Designing a minibinder for a YbaK domain protein

The target is a YbaK/aminoacyl-tRNA synthetase-associated domain-containing protein from Actinomycetes.

Target sequence: MISVMNHSFALTPGEILSAKSIPFSAFEHVPIRTLDDIERELALPPELLLKTMAFRVADSHLVLAALPILSRVHYGRLARSVNVSRSLLRQAEEADLQELGMEPGGVSPLTRLPGVVVVFDSAVQRMDTVYCGSGRADATIKIKAGDLAAAVDARFAEIAH

Starting binder, the first template: MDKDIRYIAYLIEDSQGIYTAQVVAKDKKGRTRIADEQPGLSEETARRVRRQYVEKYDRIDAQ

A model of the two together, with the target as the first chain:
């Protein structure tokens, strides 16, 4: 039986945290379709919400950018933070999210997929507890921001306007 | 219950696999408070309690 090889890249965000013995809570809710829906439809404190946006670098690797939900990503700063030309950076498509094992509306910075670069906006360094995607559209993870960043070896940069 | 209050039911699982069923009230200005909860539950019990909350709070939007 070779099932171990089949599961190494399929770990969900919650499984990644559990494997590292990192404390978190998972909030199950109605499925959300968009990041804008989270702010309006969930009764979670908006000042603690992170959004994670996925990008593809010119058919090369994926980038996950985590930032406060009320902020707007600055594409030029993001591109510089990962040392690529802005013209090579495009928003992830459904196939890219399937590669990450994530649903739209549930994108998470927590991945074990090799080669993915994770960038947190520098504002996250000043946060204590945050809510982030779980990989599923119907669940959200509550976790210490420092634990989240450490779990994925995130780099920090000013990537928001 | 105020007619401008929305109720949202959550099922919350911690890292130890212990569940809480929780109802949050949200007013028109986005302010929130916990309206009801039962912590320390198994998953099966928590799902039953959340269904009871949905029946009790007839304007629960999320569940």
């Amino acid at each position: 039986m070779i099932s171990v090889m089949n599961h190494s890249f399929a770990l969900t965000p919650g499984e990644i945290l559990s494997a590292k013995s990192i404390p978190f809570s998972a909030f199950e809710h109605v499925p959300i379709r968009t990041l804008d829906d989270i702010e309006r439809e969930l009764a979670l404190p908006p000042e603690l919400l992170l959004k994670t946006m996925a990008f593809r670098v010119a058919d090369s690797h994926l980038v996950l950018a985590a930032l406060p939900i009320l902020s707007r990503v600055h594409y030029g700063r993001l591109a510089r933070s990962v040392n690529v030309s802005r013209s090579l950076l495009r928003q992830a498509e459904e196939a890219d999210l399937q590669e990450l094992g994530m649903e739209p509306g549930g994108v998470s910075p927590l991945t074990r997929l090799p080669g993915v670069v994770v960038v947190f906006d520098s504002a996250v360094q000043r946060m204590d507890t945050v809510y982030c995607g779980s990989g599923r559209a119907d669940a959200t993870i509550k976790i210490k921001a420092g634990d989240l960043a450490a779990a994925v070896d995130a780099r920090f940069a000013e990537i928001a306007h | 219950m105020d007619k401008d209050i929305r109720y949202i039911a959550y099922l919350i699982e911690d890292s130890q696999g212990i569940y809480t069923a929780q109802v949050v009230a949200k007013d028109k200005k986005g302010r929130t408070r916990i309206a009801d909860e039962q912590p320390g539950l198994s998953e099966e019990t928590a799902r039953r309690v959340r269904r009871q909350y949905v029946e009790k709070y007839d304007r629960i939007d999320a569940q």

All structures and outcomes here are computed predictions, plausible but unverified by measurement.

Step 1. Problem: Binder Y10 rests against target F27, H29 and L44 and hydrogen-bonds to A43's backbone, while binder E13 pairs backbones with target A26. Is the Y10F, E13V variant better, worse or tied with the template? Solution: A predicted tie, so the template stays. F10 keeps only the F27 contact, while V13 keeps its backbone bond and also packs against A26. Contacts gained elsewhere, with target R40 and E41, may offset the losses.

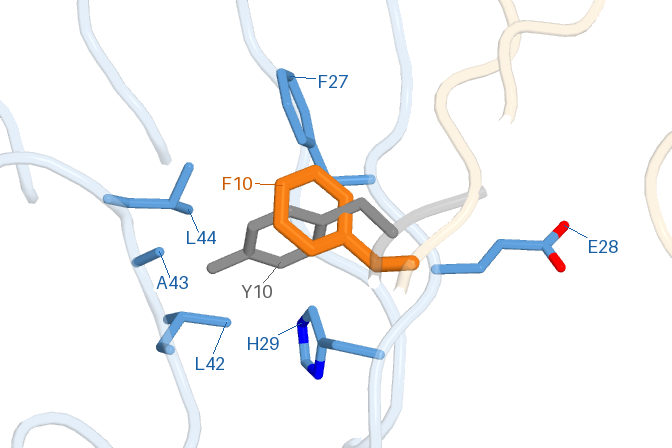
Y10F near target F27, H29, A43 and L44, with the old side chain gray, the new one orange and target residues blue. Here and below, any dashes link polar atoms that lie close in one sampled model; the text goes by what most predictions agree on, which may be fewer bonds.

Step 2. Problem: Binder V24, on the second strand, touches target A43. Suppose V24I is introduced: what happens to binding? Solution: Little change is predicted, and the mutation is not kept. I24 still touches A43, so its extra methyl group seems to add nothing.

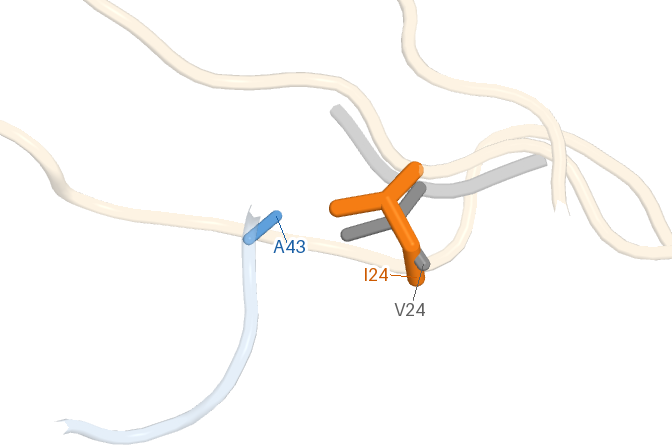
V24I beside target A43.

Step 3. Problem: Binder I12, on the first strand, lies against target F27, and A62, in the binder's helix, grazes target V30. Does I12S with A62T improve binding, or is it a liability? Solution: It is a predicted liability, with no reliable bound arrangement. Polar serine probably covers F27 poorly, though the two mutations are not separated.

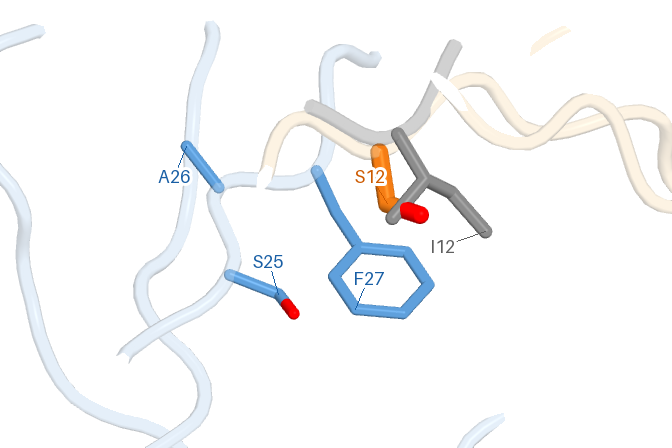
I12S beside target S25, A26 and F27.

Step 4. Problem: Binder Y10 meets target F27, H29 and L44, and R50, in the binder's helix, forms a salt bridge with target E28. What happens to binding with Y10N and R50L? Solution: It is predicted to deteriorate, and the binder's placement becomes uncertain. Losing the ring, the charge pair or both could be responsible.

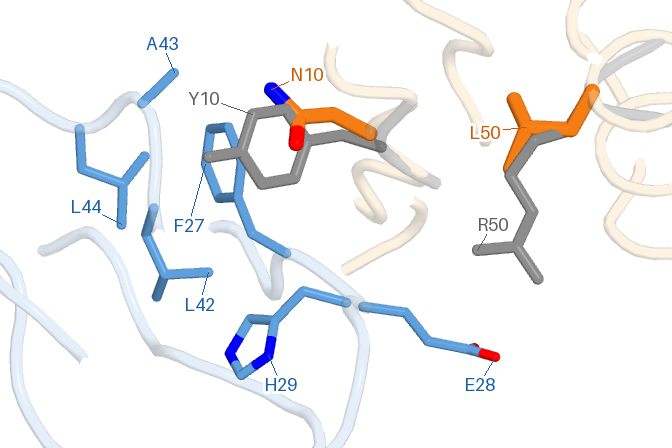
Y10N and R50L overlaid on the template's pose, near target F27, E28, H29 and L44.

Step 5. Problem: Suppose Y10M alone replaces the ring beside target F27, H29 and L44. Is that an upgrade? Solution: No, a predicted downgrade, without a dependable pose. Since phenylalanine is tolerated in step 1, this site seems to need a flat aromatic ring more than hydrophobicity alone.

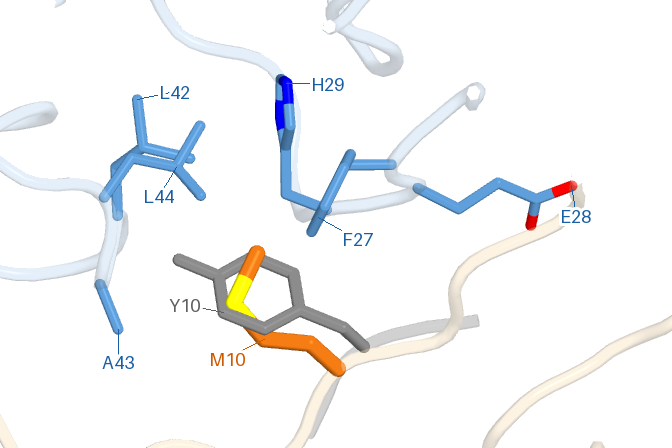
Y10M near target F27, H29 and L44.

Step 6. Problem: I12T changes the binder residue covering target F27. Does the variant hold on as well as before? Solution: No, it is expected to hold less well, and its contacts are unresolved. Threonine branches like isoleucine but is smaller and polar, suggesting that nonpolar surface matters here.

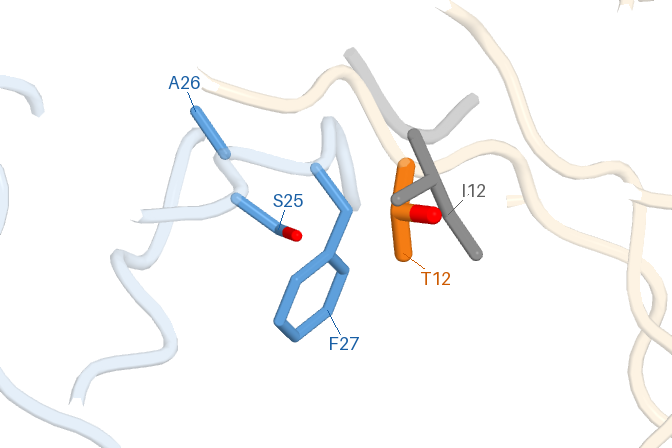
I12T beside target S25, A26 and F27.

Step 7. Problem: Binder I12 sits on target F27, while the binder's last residue, Q63, brushes target E28, H29 and V30. Is I12Y with Q63F better, worse or a tie? Solution: Worse, by prediction, with no trustworthy placement. Tyrosine may be too bulky beside F27, but Q63F could also contribute.

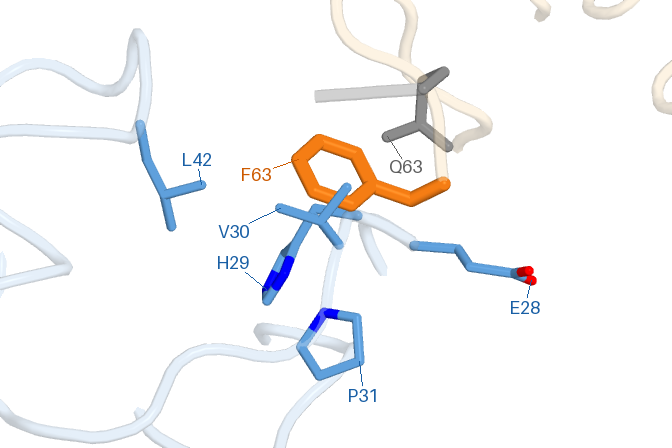
Q63F overlaid on the template's pose, near target E28, H29 and V30.

Step 8. Problem: Suppose I12F alone is introduced, again opposite target F27. What happens to binding? Solution: It is predicted to weaken, and no clear complex emerges. Phenylalanine is nonpolar too, so the site apparently cares about size and shape as well.

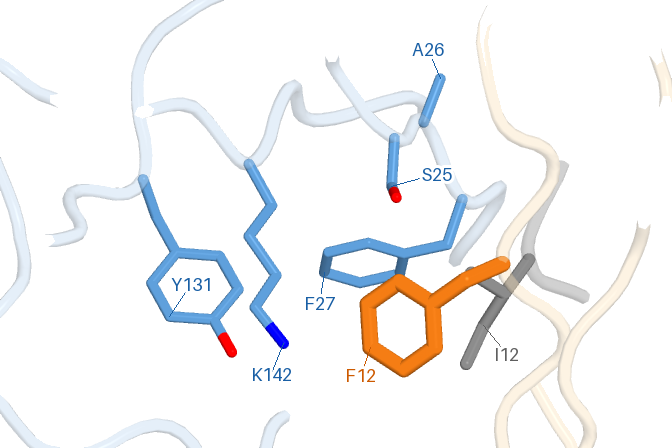
I12F near target F27, Y131 and K142.

Step 9. Problem: Binder V24 contacts target A43, and binder Q63 skims target E28, H29 and V30. Does V24L with Q63V improve binding, or is it a liability? Solution: A predicted liability, leaving the pose in doubt. Leucine lacks the strand-favoring branch near the backbone that valine and isoleucine share, which may matter, although Q63V cannot be ruled out.

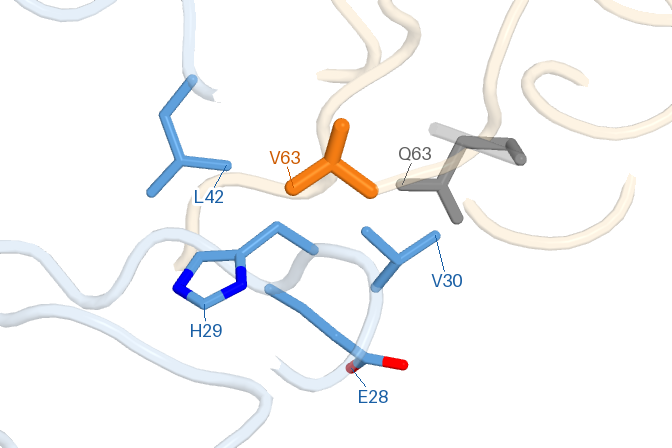
Q63V overlaid on the template's pose, near target E28, H29 and V30.

Step 10. Problem: Binder S15, in a loop, shares a backbone hydrogen bond with target F24, and binder R50 pairs with target E28. What happens when the binder carries S15L and R50Y? Solution: Predicted binding stays level, and the template is unchanged. L15 trades the hydrogen bond for packing against target P23 and F24, while Y50 only grazes target E28, H29 and V30. Gains and losses may cancel.

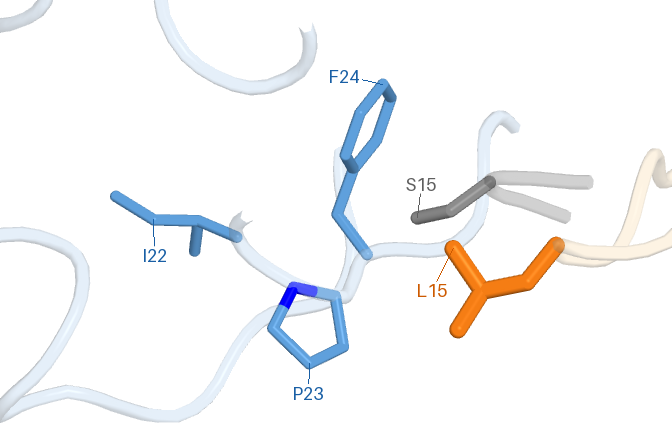
S15L beside target I22, P23 and F24.

Step 11. Problem: Binder L11 both leans on target E28 and pairs with its backbone. Is swapping in L11V an upgrade? Solution: No, a computed downgrade, with no convincing pose. Valine can make the same backbone bonds, so its shorter reach or different branching is the likelier cause.

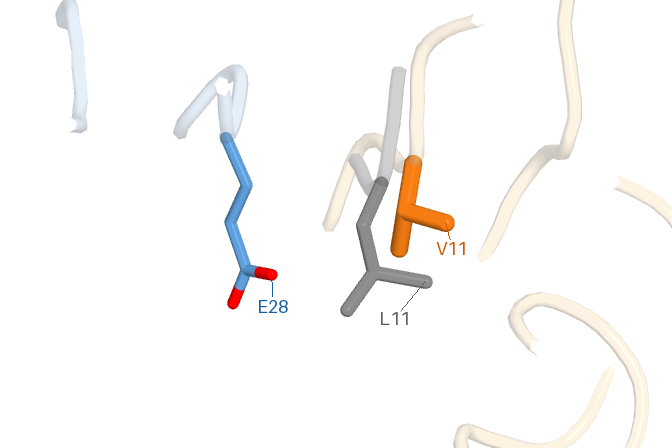
L11V beside target E28.

Step 12. Problem: Binder A62, at the end of the helix, only just reaches target V30. Does the A62P variant hold on as well as before? Solution: Yes, about as well in the prediction, though it is not adopted. P62 makes no lasting target contact. Proline often disrupts helices, but probably has little to disturb so near the chain's end.

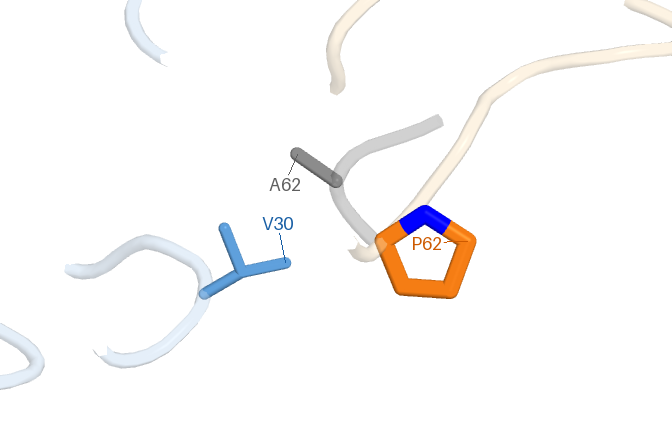
A62P near target V30.

Step 13. Problem: Binder E13 pairs its backbone with target A26. Is E13S better, worse or a tie? Solution: Far better, by prediction, and it becomes the template. S13 makes the same backbone bond, so the contacts do not explain the gain. A small polar side chain may suit this spot, since removing the charge with valine, alongside Y10F, gives only a tie.

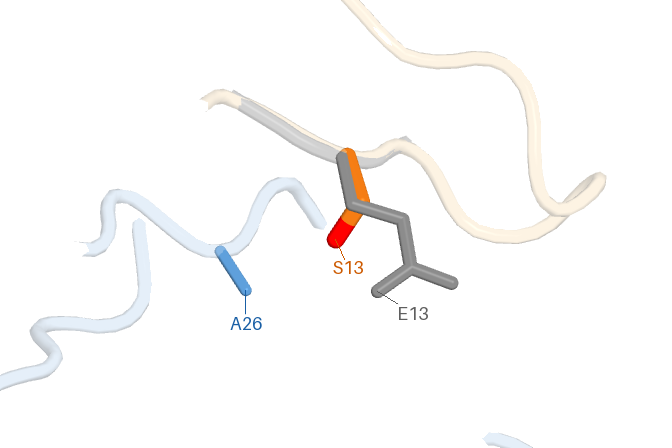
E13S beside target A26.

Step 14. Problem: In the new template, binder I8 nestles against target E41, L42 and A43, and binder I12 against target F27. Suppose I8A and I12T are introduced: what happens to binding? Solution: It is predicted to weaken sharply, with no reliable pose. Both mutations remove nonpolar surface. I12T is already harmful alone in step 6, so the share due to I8A is unknown.

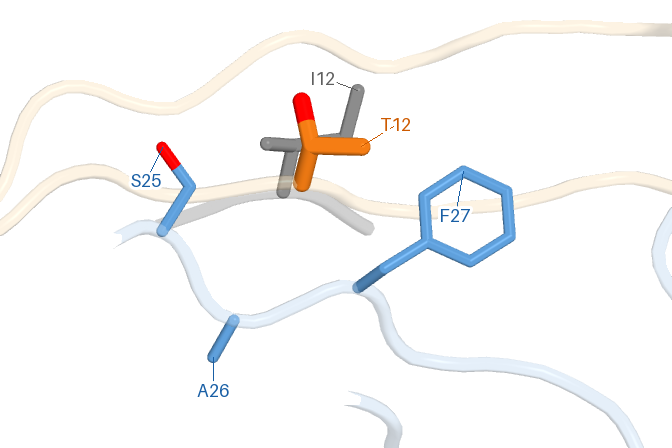
I12T near target S25, A26 and F27.

Step 15. Problem: Binder R50 now merely brushes target V30. Does R50Y improve binding, or is it a liability? Solution: It improves predicted binding and joins the template. Y50 lightly touches target E28, H29 and V30, too little to explain the gain. Unlike in step 10, there is no salt bridge to lose and no accompanying S15L, either of which may account for the difference.

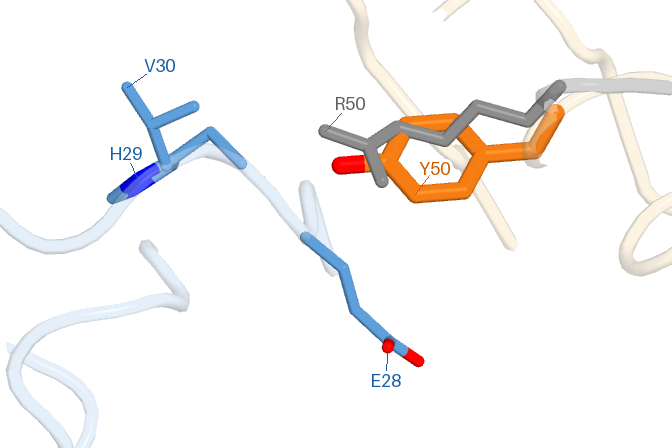
R50Y near target E28, H29 and V30.

Step 16. Problem: Binder I12 still covers target F27. What happens to binding with I12W? Solution: It is predicted to deteriorate greatly, and the binder cannot be placed with confidence. Tryptophan probably crowds the site, in keeping with the other aromatic replacements, so I12 stays.

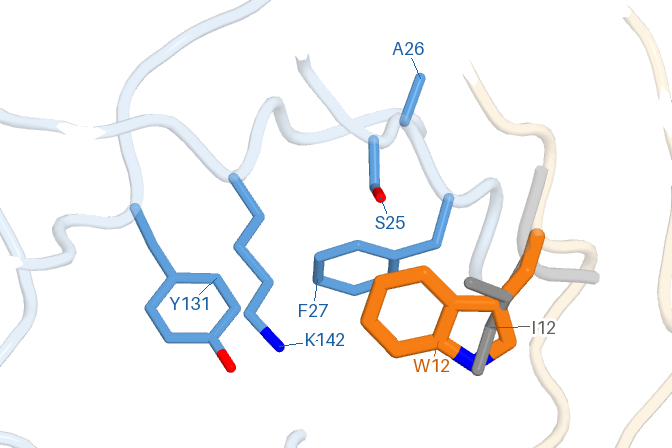
I12W near target F27, Y131 and K142.

Step 17. Problem: Binder I8 now rests on target A43, and binder A9 skims target E28 and H29. Is swapping in I8V and A9K an upgrade? Solution: Yes, a predicted upgrade, and both are kept. V8 packs against target L42 as well as A43, while K9 still only skims E28 and H29. Valine may fit more snugly, or lysine may complement the acidic E28, but neither mutation is tested alone.

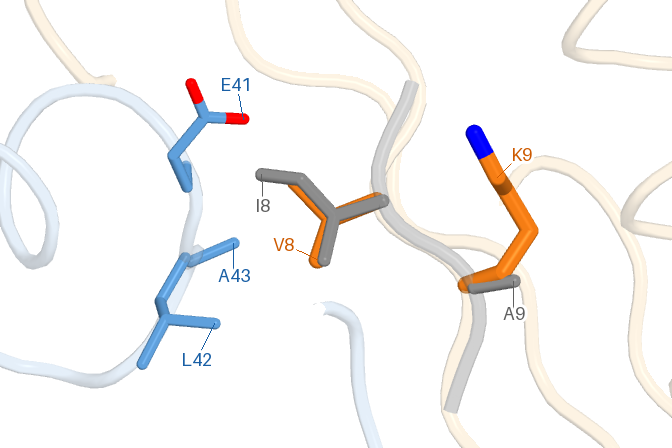
I8V and A9K near target E41, L42 and A43.

The best design carries I8V, A9K, E13S and R50Y, and is predicted to bind far better than the start.

Final sequence: MDKDIRYVKYLISDSQGIYTAQVVAKDKKGRTRIADEQPGLSEETARRVYRQYVEKYDRIDAQ

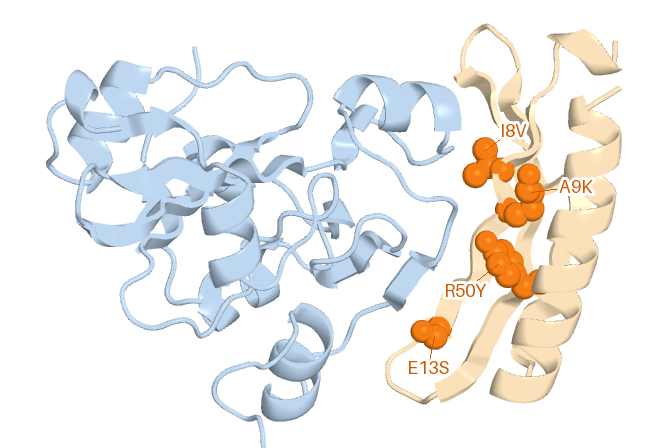
The final complex, with the target pale blue, the binder pale orange and the side chains that differ from the start as orange spheres.

The predictions favor a binder strand that pairs with the target's backbone, joining binder L11, S13 and the following loop's S15 to target E28, A26 and F24, respectively. Target F27 is best covered by an aromatic ring at binder position 10 and isoleucine at 12, with leucine preferred at 11 and serine at 13. Compact branched side chains at binder positions 8 and 24 suit the target loop around A43. Binder K26 adds hydrogen bonds to the backbone of target E39 and L42, and binder R47 forms a salt bridge with target E28. Once S13 is present, tyrosine is favored over arginine at binder position 50.

The predictions argue against small polar or bulky aromatic residues at binder position 12, against removing the ring at 10, and against shortening L11 to valine.